Mutating a nanobody against a Sinirhodobacter Hpt domain

The target is an Hpt domain-containing protein from Sinirhodobacter: MIDWDRVTELRAEVGAEEFAEVVDLFLDEVETTLARLGQTPGQLEDELHFLKGSAWNLGFREFGALCQDGERRCVAGQEASVDPAAVRASYARSKQAFMARAAEFLSAA

The starting binder is a nanobody, numbered sequentially along its chain: QVQLVEYGGGSVQAGGYLRLSCVASGSISYLNYMGWYRQAPGKERELVASILIDGDARYADSVKGRFTISRDNAKNTVYLQMNSLKPEDTAVYYCAAGLPGLRSRMYWGQGTQVTVSS

Predicted complex (target, then binder):
Amino acid sequence: MIDWDRVTELRAEVGAEEFAEVVDLFLDEVETTLARLGQTPGQLEDELHFLKGSAWNLGFREFGALCQDGERRCVAGQEASVDPAAVRASYARSKQAFMARAAEFLSAA
Amino acid sequence: QVQLVEYGGGSVQAGGYLRLSCVASGSISYLNYMGWYRQAPGKERELVASILIDGDARYADSVKGRFTISRDNAKNTVYLQMNSLKPEDTAVYYCAAGLPGLRSRMYWGQGTQVTVSS
């Protein structure tokens, strides 16, 4: 689910003027990484590490936990057990939940 | 406001060493990606070394084994130990910082000149 306290904290950290742009950049970079996720042997650990960082900052707790678990599997030599489709599906659910509530918060101004 | 200030640049003979530091200030609690970039005259800015808050460091091939990046999270400071310096290392060195998982938005220092003479 979405950690809205983290989202509020991120907004304060980057500034209200830049927040919407920063969020858009995060989503763009995550989606670019997800499109290629797992396609290059030896890159999966780094890709999941990056996605974990993005997830943490956006408050995507479930997506972040899945990326962290996948990263741990790669470190253990078990990258074949990571399911990129499951990672993409978790992101899609998280983005949908985020956008539904973030728009409501922004429109309340 | 995030501000980055580089220290430790200067002139040194080939084979020498320098230690750069970069102090970050402002609201930086989650600027966990930090790195050093360099730009020689007429060339594009290139990554030299980067480090995440967990200590995971990455290096350009041209500096591997000679440069070491480290960070002191309590002081919001990143260091670059530069050993076995070569004239090819001559450049303006820039400190950079950003959010983990966001590479397209970074904060930059003003740069510090490193000159290595033969």

All structures and binding changes here are computed predictions, not measurements.

The first variant puts valine in place of Leu102 and lysine in place of Arg103, both in the binder's CDR3 loop. Leu102 rests against the target's Leu25 and Phe26, while Arg103 lies on target Phe50 and hydrogen-bonds through its backbone to target Glu29. Predicted affinity falls steeply, and the starting design remains the template, the best design so far. No reliable binding arrangement emerges. Valine has less reach and lysine lacks arginine's flat guanidinium group, so either could weaken the packing.

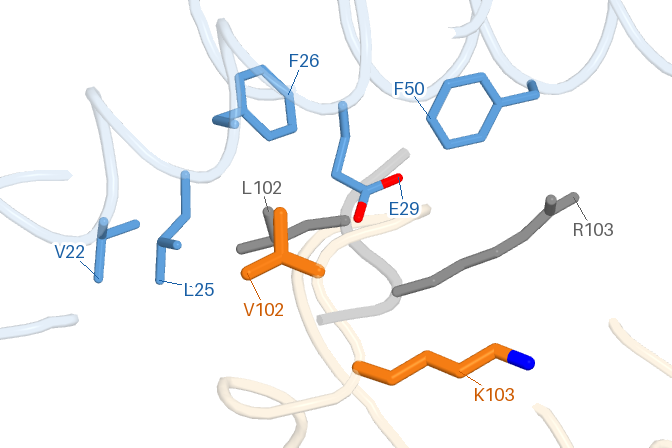
Valine for Leu102 and lysine for Arg103 near target Leu25, Phe26, Glu29 and Phe50, with old side chains gray, new ones orange and target residues blue. Dashes in these pictures mark polar contacts in a single prediction; the text counts only contacts that most of the models share.

Next comes isoleucine in place of Leu102 alone, changing the contact with target Leu25 and Phe26. Predicted binding is much weaker, and the complex cannot be modelled with confidence. The two side chains are isomers, but isoleucine branches closer to the backbone, which suggests that this patch is sensitive to shape as well as hydrophobicity.

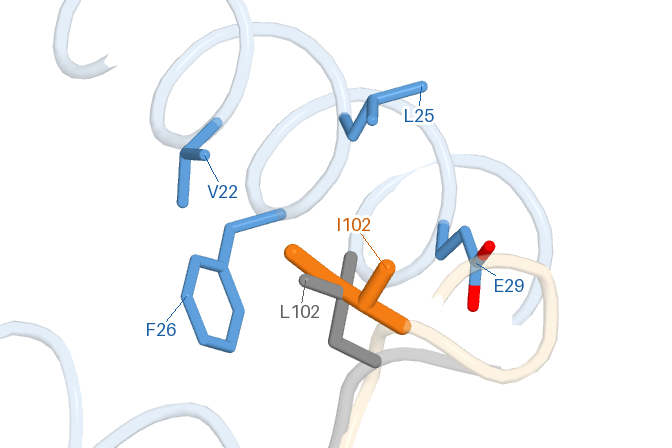
Isoleucine for Leu102, with target Val22, Leu25, Phe26 and Glu29.

In CDR2, a variant has leucine in place of Asp54, which makes no consistent contact with the target. This is predicted to diminish binding, and the nanobody's placement becomes uncertain. The contacts offer no explanation, though the aspartate might support the loop's shape.

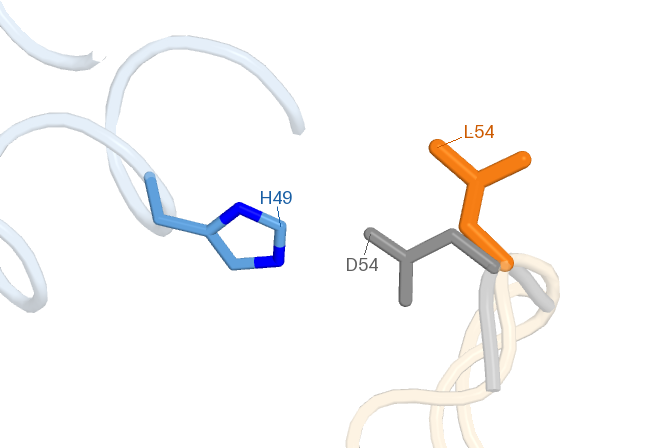
Leucine for Asp54, overlaid on the earlier pose near target His49.

Another variant combines isoleucine in place of Leu52, a CDR2 residue that only grazes target His49, with valine in place of Leu102, which meets target Leu25 and Phe26. Predicted affinity falls sharply, with no dependable structure. Valine at 102 is shared with the first variant and is the likelier cause, but isoleucine at 52 may contribute.

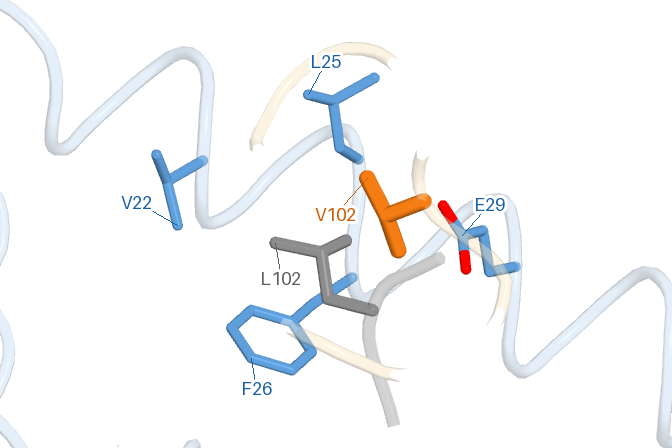
Valine for Leu102, overlaid on the earlier pose beside target Leu25 and Phe26.

In CDR1, we put tyrosine in place of Ser29, which has no stable partner on the target. Predicted binding is essentially unchanged, and the template stays. The new Tyr29 lies against target Glu13, but the binder's Tyr30 loses that same contact. One ring seems simply to stand in for the other.

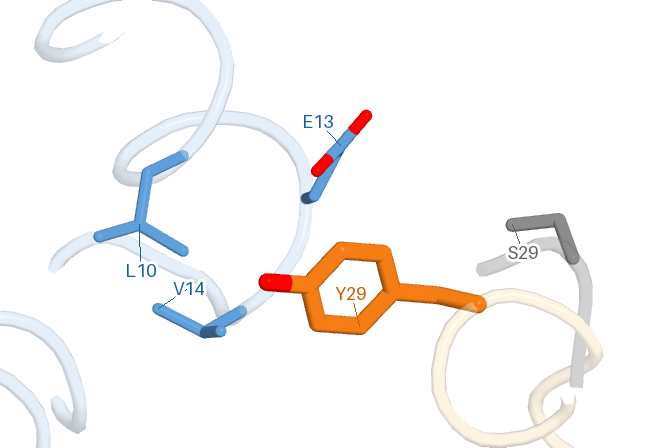
Tyrosine for Ser29 near target Leu10, Glu13 and Val14, with the old binder overlaid on the new pose.

Now consider asparagine in place of Tyr30 with histidine in place of Ser104. Tyr30 leans on target Glu13, and Ser104 in CDR3 hydrogen-bonds to target Glu29 through both backbone and side chain. Predicted binding is far weaker, and the model settles on no clear arrangement. Losing the ring or replacing a compact hydroxyl with bulky histidine could each be responsible.

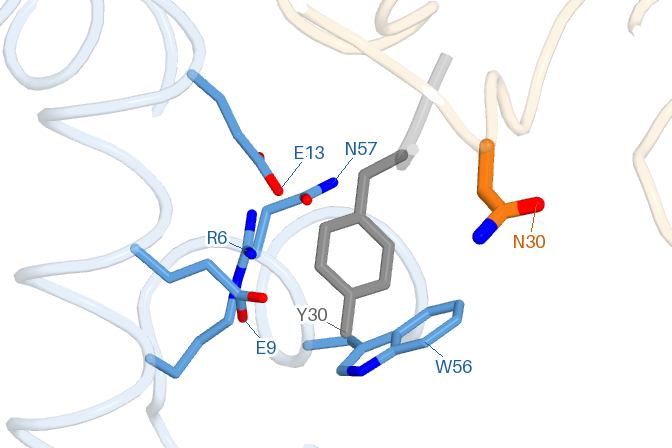
Asparagine for Tyr30, overlaid on the earlier pose near target Arg6, Glu13 and Trp56.

The next variant has threonine in place of Pro100 and methionine in place of Leu102. Pro100 sits against target Gly53 with a backbone hydrogen bond to target Asn57, and Leu102 covers target Leu25 and Phe26. The pair is predicted to diminish binding greatly, leaving the structure uncertain. Flexible methionine may fill the patch less well than leucine, although threonine's share is unknown.

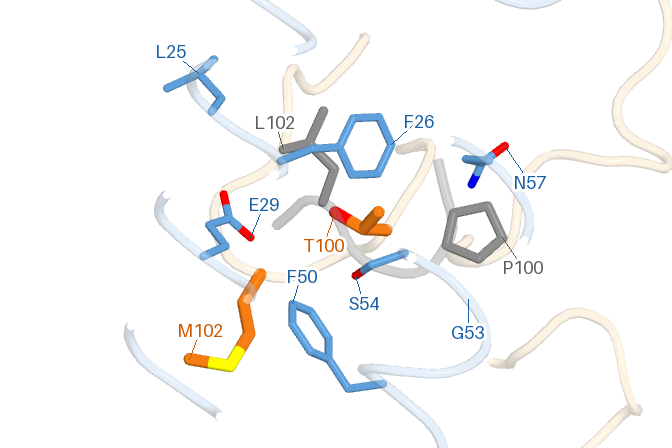
Threonine for Pro100 and methionine for Leu102, overlaid on the earlier pose near target Leu25, Phe26, Gly53 and Asn57.

With glutamate in place of Pro100, only the residue facing target Gly53 and Asn57 changes. Predicted affinity rises, and this variant becomes the template. Glu100 keeps both the packing and the backbone hydrogen bond, and binder Tyr30 gains contact with target Val14. No salt bridge appears at Glu100, so the benefit may come from freeing the loop of proline's constraint.

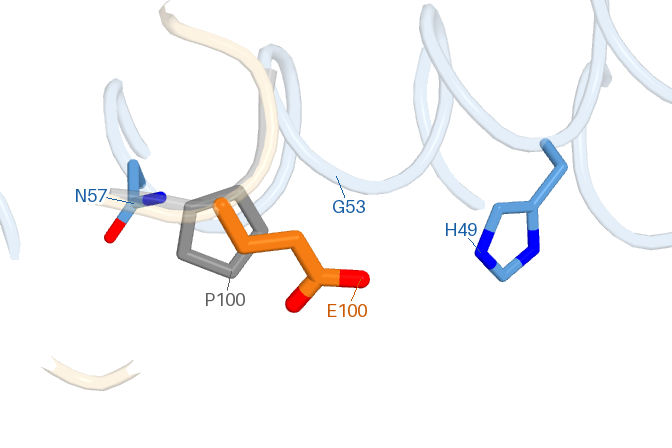
Glutamate for Pro100, with target His49, Gly53 and Asn57.

On this template we try glutamate in place of Leu99, which touches target Phe26, and isoleucine in place of Glu100, which meets target Gly53 and Asn57. Predicted affinity falls a long way, and no trustworthy structure results. Burying a charge against an aromatic ring is probably costly, and branched isoleucine may also crowd the target helix.

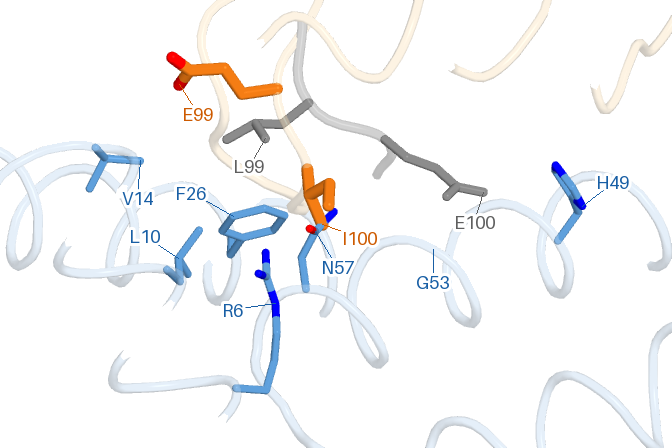
Glutamate for Leu99 and isoleucine for Glu100, overlaid on the earlier pose near target Phe26, Gly53 and Asn57.

A further variant carries valine in place of Leu99 and asparagine in place of Ser104, altering the contact with target Phe26 and the hydrogen bonds to target Glu29. Predicted binding is much weaker, without a well-defined complex. Both mutations preserve general chemical character, so reach or geometry may matter at one or both positions.

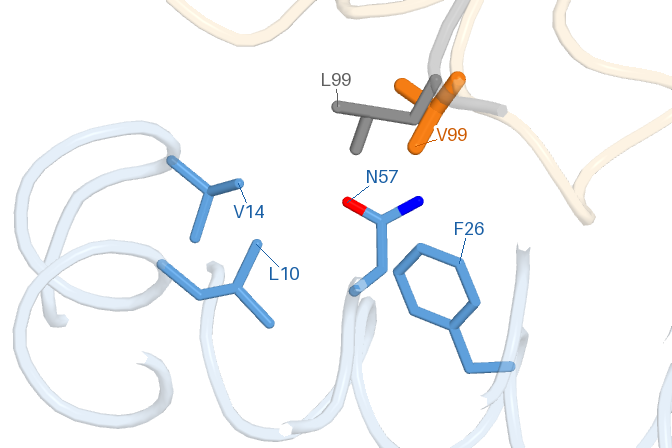
Valine for Leu99, with target Leu10, Val14 and Phe26.

Next we put aspartate in place of Asn32, a CDR1 residue that just brushes target Asn57, and serine in place of Glu100, which contacts target Gly53 and Asn57. Together they are predicted to boost binding, and both pass into the template. Asp32 now hydrogen-bonds to Asn57, while Ser100 retains the earlier contacts. Binder Asp56 gains a salt bridge to target Lys52, though it also nears the like-charged target Glu71, and binder Tyr30 leaves target Val14. The new polar interactions plausibly explain the gain, but neither mutation can be credited alone.

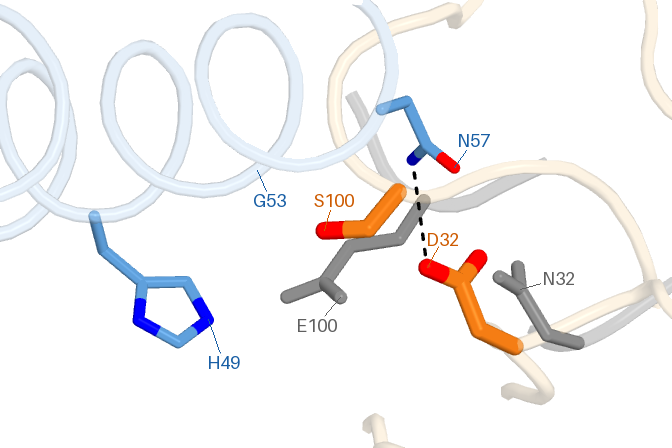
Aspartate for Asn32 and serine for Glu100, with target His49, Gly53 and Asn57.

Threonine in place of Leu99 is then paired with lysine in place of Ser104, at the contacts with target Phe26 and Glu29 respectively. Predicted affinity falls heavily, and the binder's position is unresolved. Lysine might seem a natural partner for glutamate, but it may be too long to replace serine's close hydrogen bond. Threonine also offers Phe26 less nonpolar surface.

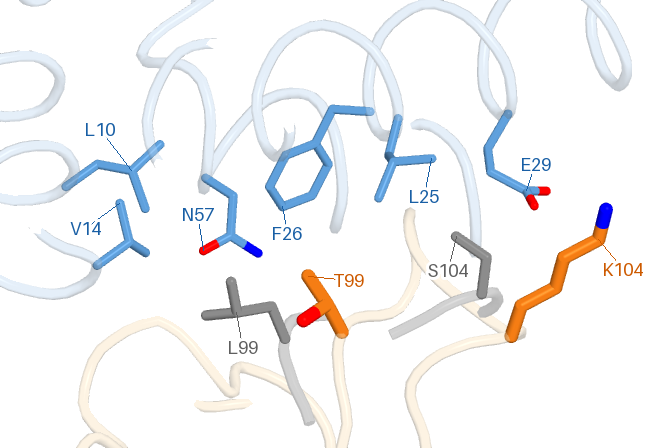
Threonine for Leu99 and lysine for Ser104, with target Leu25, Phe26 and Glu29.

Valine in place of Leu102, the partner of target Leu25 and Phe26, now appears by itself. Predicted binding is far weaker. Val102 still touches both residues, and binder Tyr30 regains target Val14, so the contacts alone do not explain the loss. The shorter side chain presumably fits less snugly: touching the same residues need not mean packing equally well.

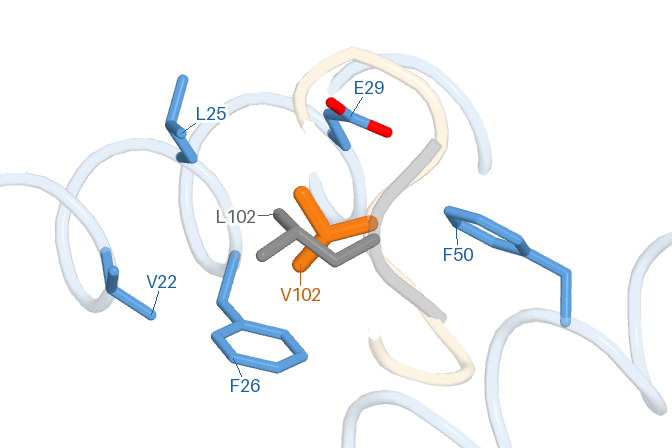
Valine for Leu102, with target Val22, Leu25, Phe26 and Phe50.

Another CDR3 variant has leucine in place of Gly101, whose backbone hydrogen-bonds to target Ser54. This is predicted to diminish binding severely, and no convincing complex forms. Glycine allows close approach and unusual backbone angles, and a side chain could interfere with either.

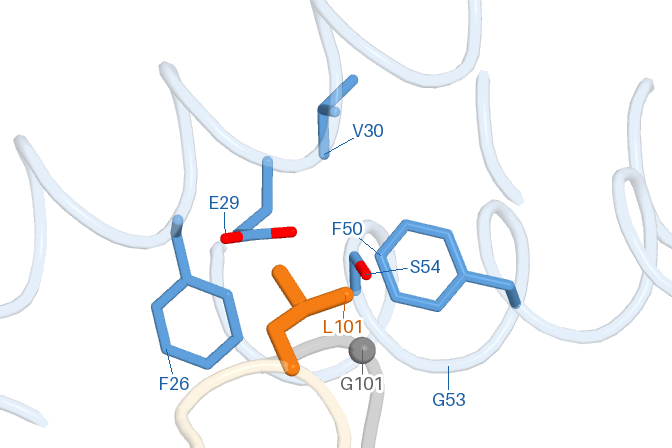
Leucine for Gly101, with target Phe26, Phe50, Gly53 and Ser54.

We next take serine in place of Gly101, opposite target Ser54, with tyrosine in place of Arg103, which contacts target Glu29 and Phe50. Predicted affinity falls markedly, and the arrangement is in doubt. Even serine may be too large at 101, though exchanging flexible arginine for a rigid ring could also be the cause.

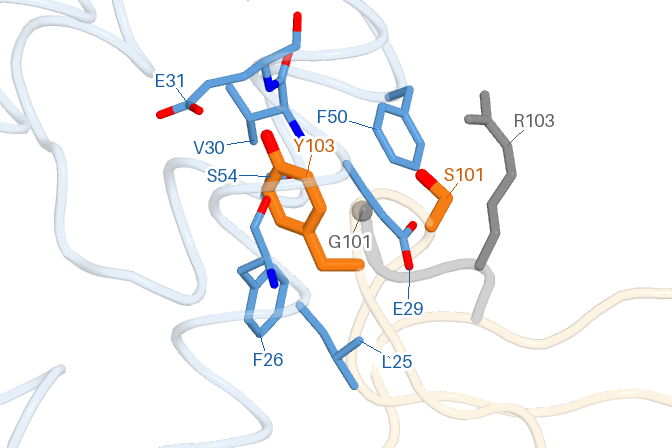
Serine for Gly101 and tyrosine for Arg103, overlaid on the earlier pose near target Glu29, Phe50 and Ser54.

Aspartate in place of both Gly101 and Ser104 changes the residues bonded to target Ser54 and Glu29. Predicted binding is much weaker, with no reliable placement. Besides possible crowding at 101, both new negative charges would lie near Glu29 and probably repel it.

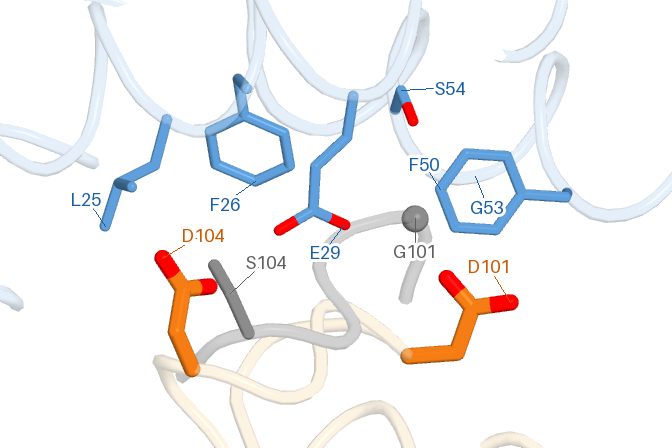
Aspartate for Gly101 and Ser104, overlaid on the earlier pose near target Glu29, Phe50 and Ser54.

Then comes phenylalanine in place of Leu52, which only skims target His49, with alanine in place of Ser100, which meets target Gly53 and Asn57. Predicted affinity rises, and both mutations are kept. Phe52 lies against His49 and Gly53, and Ala100 preserves the packing and backbone hydrogen bond. The broad ring probably covers helix surface that glycine leaves open, but its contribution is not separated from alanine's.

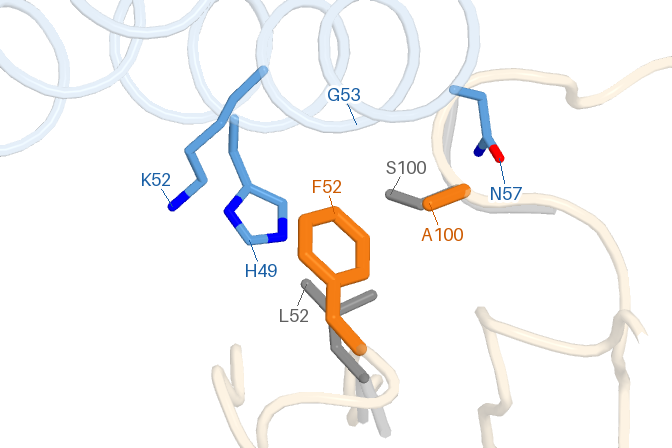
Phenylalanine for Leu52 and alanine for Ser100, with target His49, Lys52, Gly53 and Asn57.

This variant is the best overall, with a confidently modelled interface and much stronger predicted binding than the starting design. It carries Asp32, Phe52 and Ala100: QVQLVEYGGGSVQAGGYLRLSCVASGSISYLDYMGWYRQAPGKERELVASIFIDGDARYADSVKGRFTISRDNAKNTVYLQMNSLKPEDTAVYYCAAGLAGLRSRMYWGQGTQVTVSS

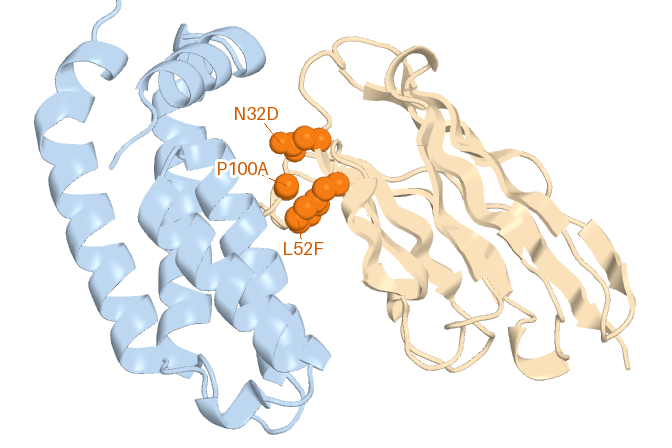
The final complex, with the target pale blue, the binder pale orange and side chains that differ from the start as orange spheres.

For this target, the predictions favor a CDR3 that fits closely against the helices. Its core is Leu102 on target Leu25 and Phe26, and Gly101 bonded to target Ser54. Shortening or rebranching the former, or adding a side chain to the latter, is best avoided. They also favor keeping Leu99 against target Leu10 and Phe26, Arg103 on target Phe50, and the small hydroxyl of Ser104 at target Glu29, although these positions change only in paired mutations. Position 100 is more tolerant, perhaps because its hydrogen bond uses the backbone. Glutamate, serine and alanine all appear in improved designs, while threonine and isoleucine appear only in pairs with weaker predicted binding.

Around that core, the favored design has an aromatic ring at 52 over target His49 and Gly53, an acceptor at 32 for target Asn57, and a tyrosine against target Glu13, and it retains Asp54. Its charge pairs are modelled but untested by mutation: binder Arg58 with target Glu45, Asp46 and Glu71, binder Arg105 with target Glu18, and binder Asp56 with target Lys52. Overall, the predictions favor adding contacts at the edge of the interface while keeping charge and extra bulk out of the tightly packed center.